A site built from a helix and its neighboring strands and loops poses a mixed chemical problem. Valine, isoleucine and phenylalanine lie beside serines and charged side chains, so a binder has to cover nonpolar surface without stranding polar groups away from water. Here that site belongs to a DUF2922 domain-containing protein from Kurthia, and the binder is a nanobody. All structures and binding effects below are computed, and however reasonable they look, none has been measured.

Target sequence: MSKVLKMTFNLLPKGTFVVAVDGVKADVTETEVRTVMESIKASGVFKPKAGEIDSIASAEIVEQTTTPVIA

Starting nanobody: QVQLVESGGGLVQAGGSLRLSCAASGRTDSLHSVGWFRRAPGKEREFVATILFQLGITFYTDSVKGRFTISRDHAKNTVSLQMNSLRPEDTAVYYCAALSRIQKRVGLFSYDYWGQGTRVTVSA

Computed backbone of the complex, before any changes:
């Protein structure tokens, strides 16, 4: 099953900005995620209308499983 | 030091395809990402796409999503940009750039290596 990495950043002056990535590997580590989030912030490739990316807020792996009842 | 060399530019009809390649050499083990930027005549350089080497995560500017695909061949130290369904608005000099410096303090990243550019012209 594919997993979605949801990376949440705090914005200035307020608010949050979420970057979600499909298909992340199952064994992703905190260090890898932090490195990615720091790279996103530094690159400046995202320019949210609500503000500027300020800091890392959180990161989550979201996984949804469907189990069929009738095959 | 890192040297970046682009190739694959040229003249193509609208609706056509081109594949750009960025060959990296030198101290490439310290790179965190390689991205593509473009400069159209009379305009500022704009972000097109990047691949973050950690986790292989890709990002695209909105105007190219679904049409462009960035990919990495780690063994050859190359990053490619497959450009499909090209439009005249995609006409630009395309540059690859590498992000190599991450300090422990947040926010000190920058793209510090740039190629010389490859010209892409999309005719109507």
């Amino acid at each position: 099953m594919s997993k979605v990495l949801k990376m949440t950043f705090n914005l200035l002056p307020k608010g949050t900005f979420v970057v979600a990535v499909d298909g992340v590997k199952a064994d992703v580590t905190e260090t890898e995620v932090r490195t990615v989030m720091e790279s996103i912030k530094a690159s400046g490739v995202f320019k949210p209308k609500a503000g500027e990316i300020d800091s890392i807020a959180s990161a989550e792996i979201v996984e949804q499983t469907t189990t069929p009842v009738i095959a | 030091q890192v040297q970046l060399v682009e190739s694959g530019g040229g003249l193509v009809q609208a609706g056509g395809s081109l594949r750009l390649s960025c060959a990296a050499s030198g101290r490439t083990d310290s790179l965190h990402s390689v991205g593509w930027f473009r400069r159209a005549p009379g305009k500022e350089r704009e972000f097109v796409a990047t691949i973050l080497f950690q986790l292989g995560i890709t990002f695209y500017t909105d105007s190219v999503k679904g049409r462009f695909t960035i990919s990495r061949d780690h063994a050859k130290n190359t990053v490619s940009l497959q450009m499909n369904s090209l439009r005249p608005e995609d006409t630009a000099v395309y540059y690859c750039a590498a992000l190599s410096r991450i300090q422990k303090r947040v926010g000190l990243f920058s793209y510090d290596y740039w190629g010389q550019g490859t010209r892409v012209t999309v005719s109507a």

Residues are numbered sequentially along each chain, not by an antibody scheme, and mutations are always in the nanobody.

The first design carries V106Y in CDR3 and underperforms the starting nanobody in silico. A small branched side chain becomes a large aromatic one, but neither molecule can be placed reliably on the target, so contacts cannot explain the result.

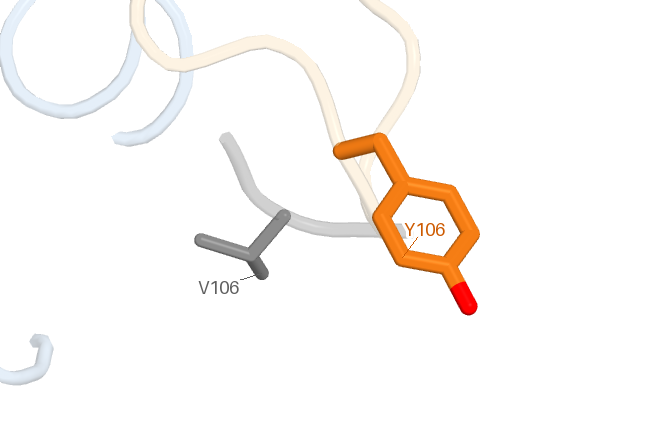
V106Y, with the old side chain in gray and the new in orange; target residues, blue in other close-ups, are too distant to be drawn. Only one of the repeated predictions is pictured each time, with dashes for its possible hydrogen bonds; the description keeps to bonds found in a majority of the models.

Combining L55Y, I57L and F59H in CDR2 is predicted to destabilize the complex relative to the start. Positions 55 and 59 become more polar, which may matter, but the binding geometry is still unresolved. The start remains the best design so far.

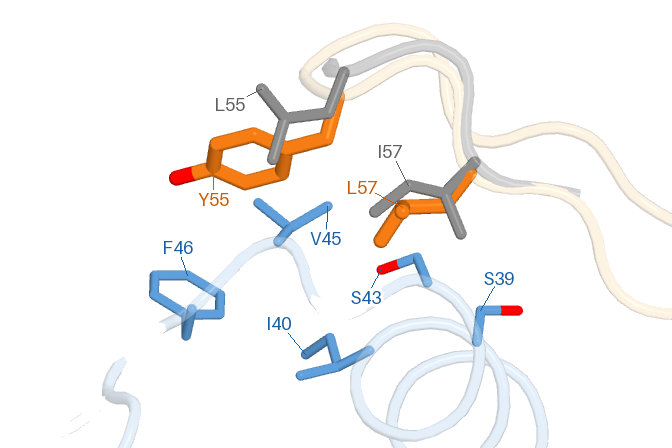
L55Y and I57L, shown with target S39, I40, S43, V45 and F46.

On its own, I57Y performs about the same as the start in silico. The aromatic ring brings no better-defined binding mode, and I57 is kept.

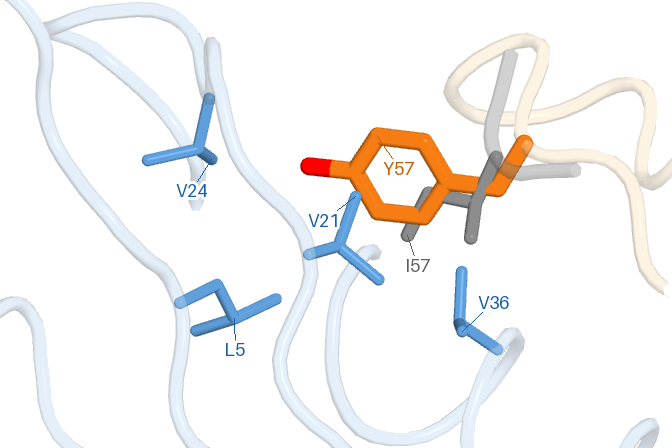
I57Y beside target L5, V21, V24 and V36.

A design with Q54I in CDR2 and I102T and F109H in CDR3 outperforms the start in silico. The nanobody now takes up a defined position, with I54 against E32 and V36 of the target helix, where it can meet both the valine and the hydrocarbon stem of the glutamate. Neither T102 nor H109 stays in touch with the target. The comparison cannot say which mutation helps, and all three are carried forward.

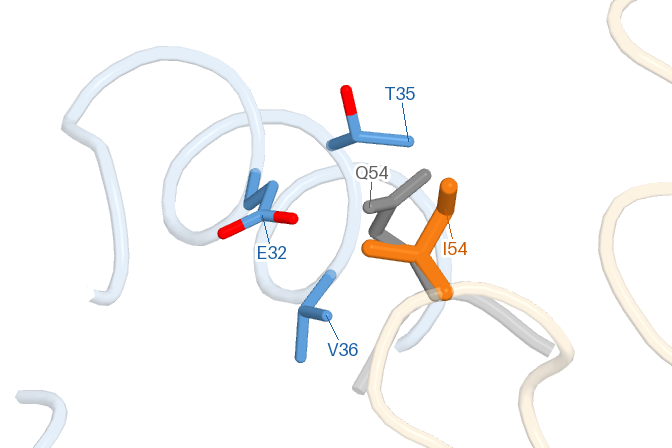
Q54I with target E32, T35 and V36.

H32N in CDR1, together with I54D and I57P, is predicted to destabilize the complex severely. In the best design so far, H32 hydrogen-bonds to target S39, I54 meets target E32 and V36, and I57 lies against target V21 and V36. The variant has no dependable placement. Aspartate would bring a negative charge near the target's glutamate and proline could distort CDR2, though the three mutations' effects cannot be separated.

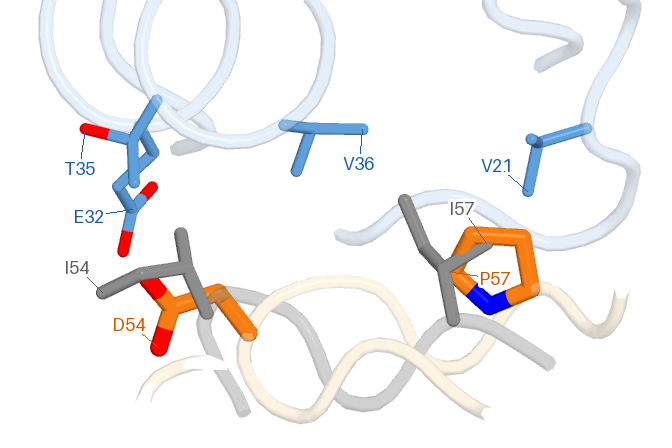
I57P and I54D near target V21, E32, T35 and V36.

Pairing I57V with G107N in CDR3 gives a design that underperforms by a wide margin in silico. Valine offers less hydrocarbon to target V21 and V36, while asparagine replaces a glycine whose backbone hydrogen-bonds to that of target A42. Either change might account for the loss of a defined binding mode.

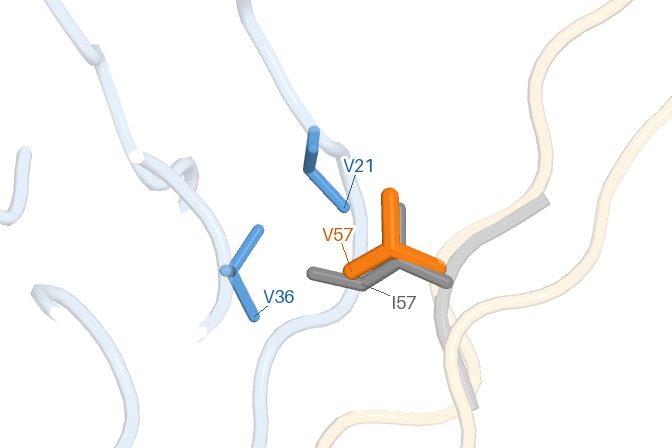
I57V with target V21 and V36.

The CDR3 mutations L99R, R101P and G107A are predicted to destabilize the complex greatly. L99 normally rests on target S39, A42 and S43, a run of small, uncharged residues with no countercharge for arginine. R101 has no lasting target contact, but proline there, like alanine at 107, could reshape the loop. These are inferences, since the variant's position is uncertain.

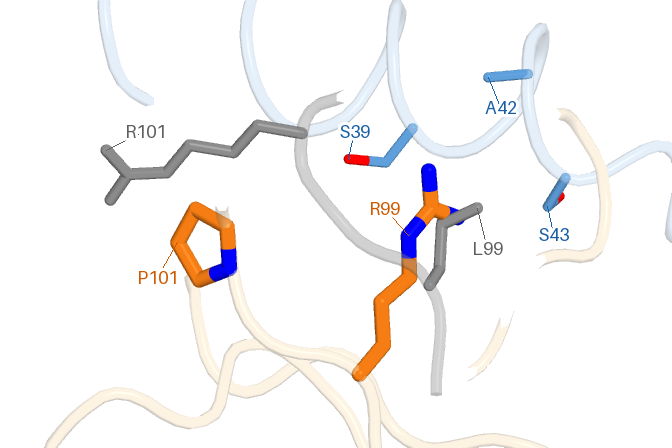
L99R and R101P alongside target S39, A42 and S43.

With F59V, G107N and S110V, the nanobody heavily underperforms the best design so far in silico. The ring of F59 spans a hydrophobic patch of target V19, V21, I40 and F46, which valine is probably too small to cover. S110V removes the hydroxyl available to bond with the backbone of target A42, and G107N alters another partner of that same residue. No reliable arrangement of the complex remains.

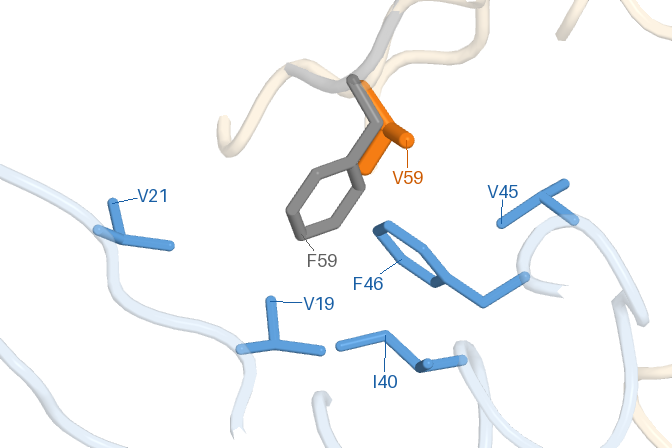
F59V, overlaid on the earlier pose, among target V19, V21, I40, V45 and F46.

G107F alone is predicted to destabilize the complex. The glycine's backbone hydrogen bond to target A42 disappears, and phenylalanine finds no lasting partner in return. The nanobody's H109 gains a backbone bond to A42 while S110 loses its bond to that residue, suggesting that the loop rearranges unfavorably to make room for the ring.

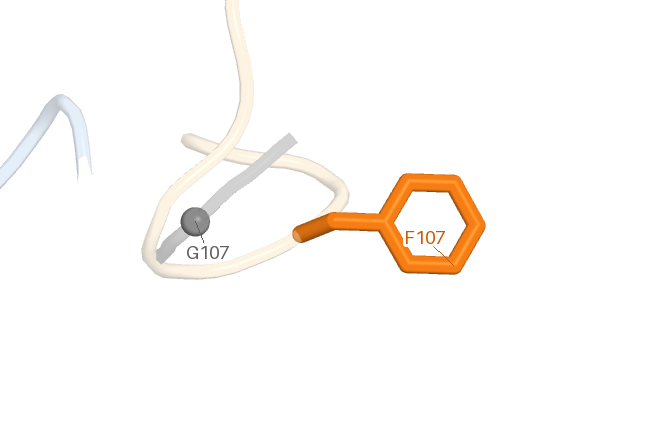
G107F, with no target residue near enough to be drawn.

The design bearing V106I and S110A underperforms in silico. V106 only grazes target K41 and A42, and isoleucine sits more fully against A42. Alanine at 110, however, gives up the hydrogen bond to that residue's backbone and most of the contact with it. The lost polar interaction plausibly outweighs the added hydrocarbon.

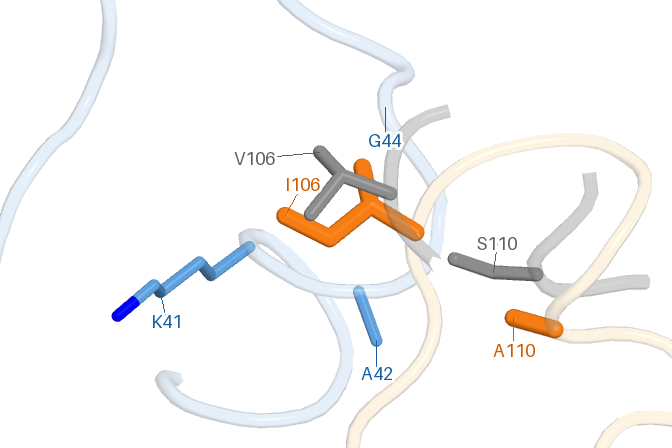
V106I and S110A with target K41, A42 and G44.

Together, I54Q and the CDR3 mutation Y111W are predicted to stabilize the complex. The restored glutamine keeps contact with target E32 and V36 and also reaches T35. Tryptophan lies against target S43, as tyrosine does, but adds a hydrogen bond to its backbone, presumably from the indole NH. Carbonyls at the end of a helix often lack partners, which may make this a good place for a donor. This becomes the best design so far.

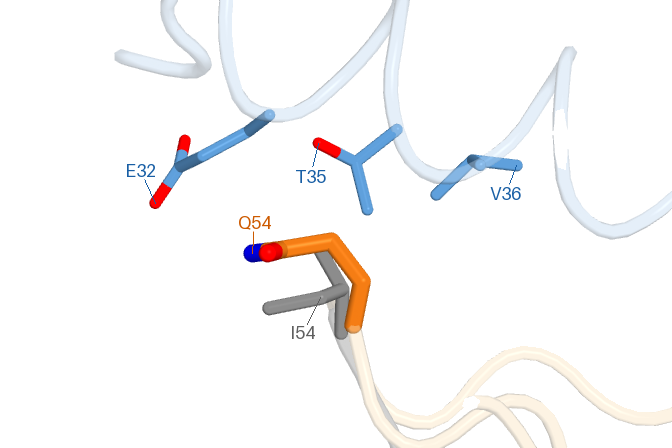
I54Q beside target E32, T35 and V36.

A design with I57T and F59L underperforms sharply in silico. Threonine keeps target V21 but leaves V36, instead meeting V24 and hydrogen-bonding to the backbone of D22. Leucine retains target V21 and F46 but loses V19 and I40. Nanobody H32 also loses its packing against target S39, as does L99 against target A42. The new hydrogen bond apparently cannot make up for reduced coverage of the helix and hydrophobic patch.

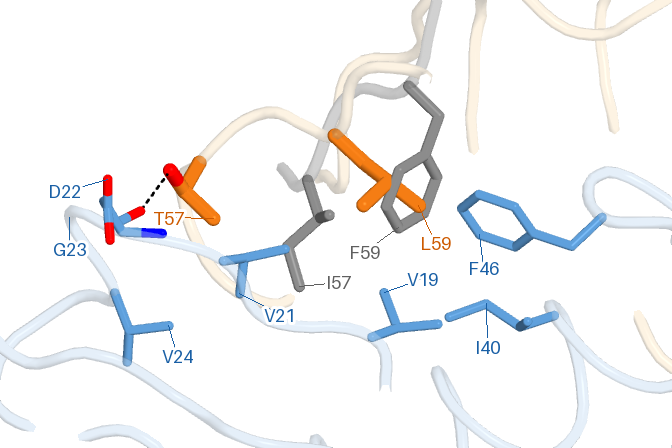
F59L and I57T with target V19, V21, D22, G23, V24, I40 and F46.

Applying Q54I to the best design so far leaves the predicted stability essentially unchanged. Both side chains touch target E32, T35 and V36, so this partly polar surface seems to accept either. Q54 stays, and the tie points to Y111W as the source of the gain it shares with I54Q.

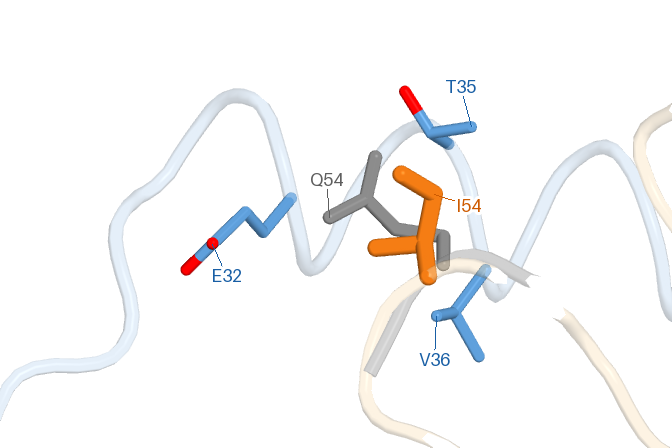
Q54I against target E32, T35 and V36.

L55D, G107S and L108R together are predicted to destabilize the complex strongly. L55 nestles among target K25, V28, E32 and V36, where aspartate would put a charge beside two valines and a glutamate. Serine replaces the glycine bonded to target A42, and arginine replaces a leucine that merely brushes target S43. The variant settles into no clear position, so the cause is uncertain.

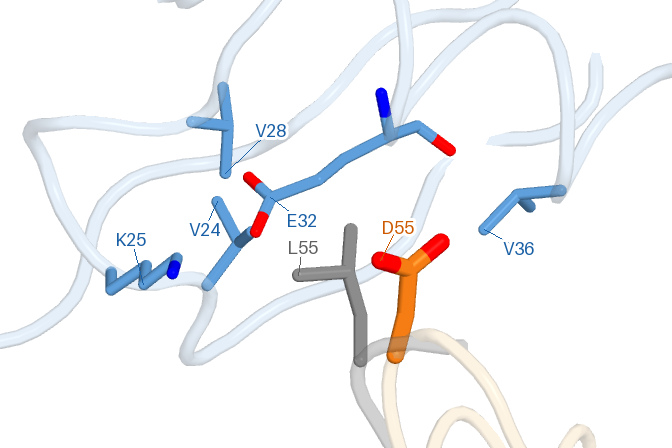
L55D, overlaid on the earlier pose, among target V24, K25, V28, E32 and V36.

The single mutation L99S yields a design that greatly underperforms in silico. Leucine covers target A42 and S43 in the best design so far, and with serine the nanobody can no longer be placed reliably. A sizeable nonpolar side chain seems necessary to fill the space over these small helix residues.

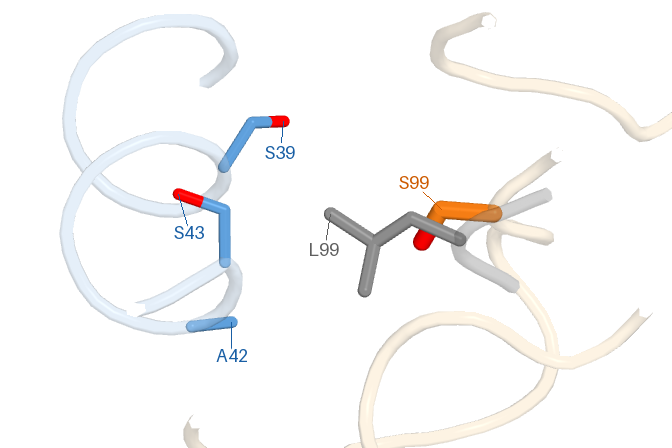
L99S beside target S39, A42 and S43.

T102I, which restores the starting residue, is predicted to stabilize the complex. Threonine has no persistent contact with the target, whereas isoleucine lies along E38, S39 and A42 of its helix. Nanobody S110 also gains packing against target A42, though H32 loses both its hydrogen bond and its packing with target S39. The added nonpolar coverage appears to be worth that trade, and I102 is carried forward.

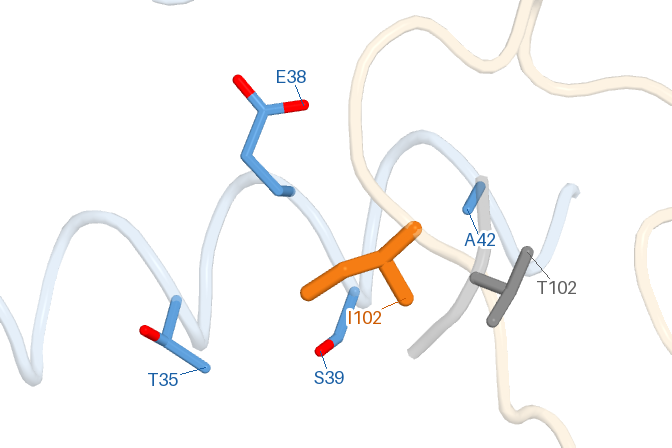
T102I with target T35, E38, S39 and A42.

With L52Y in CDR2, plus L99I and S110R, the design underperforms in silico. Tyrosine extends leucine's contacts with target S39 and I40 to V36 and S43, hydrogen-bonding to the latter. But I99 keeps only target S43, losing S39 and A42, and R110 forfeits serine's hydrogen bond and scarcely reaches A42. Nanobody L55 also parts from target V36. These losses probably outweigh what tyrosine adds.

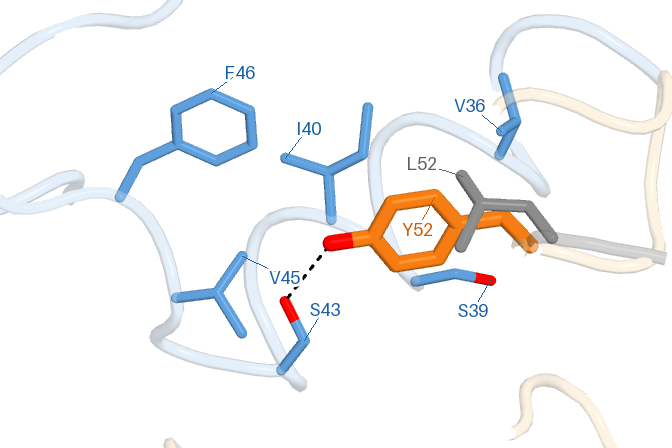
L52Y among target V36, S39, I40, S43, V45 and F46.

The best design overall is the one obtained with T102I: QVQLVESGGGLVQAGGSLRLSCAASGRTDSLHSVGWFRRAPGKEREFVATILFQLGITFYTDSVKGRFTISRDHAKNTVSLQMNSLRPEDTAVYYCAALSRIQKRVGLHSWDYWGQGTRVTVSA

It far outperforms the start in silico, with moderate confidence in the modelled interface. Since Q54 and I102 are restored, it differs from the start only by F109H and Y111W. F109H is never tested alone, and its contacts do not explain any benefit it may bring.

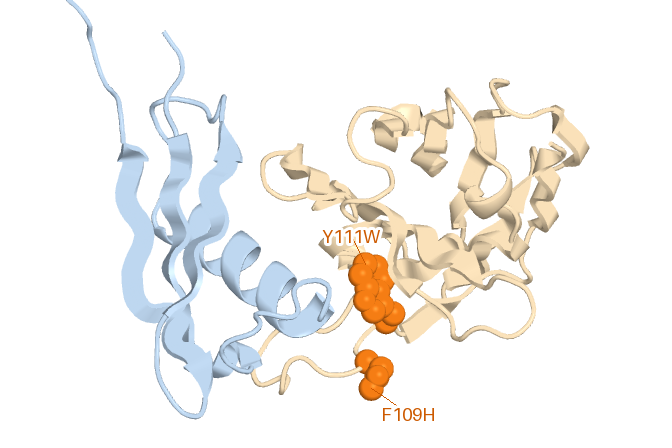
The final complex, with the target in pale blue, the nanobody in pale orange and the side chains that differ from the start as orange spheres.

The predictions favor a binder that covers the target helix and its flanking hydrophobic patch with nonpolar side chains. In CDR2, that means a large ring at F59 for target V19, V21, I40 and F46, with aliphatic L52, L55 and I57 along the helix and beside it. Framework F47 adds contact with target V45, and position 54 accepts glutamine or isoleucine. In CDR3, L99 and I102 cover the end of the helix, while S110 and W111 supply hydrogen-bond donors for the backbone of target A42 and S43. Glycine is favored at 107, although only its replacement by phenylalanine is tested alone.

The predictions disfavor small polar residues at 99 and 102. Designs with several mutations suggest, less directly, avoiding aspartate at 54 or 55, arginine at 99, smaller side chains at 57 and 59, and loss of the hydroxyl at 110.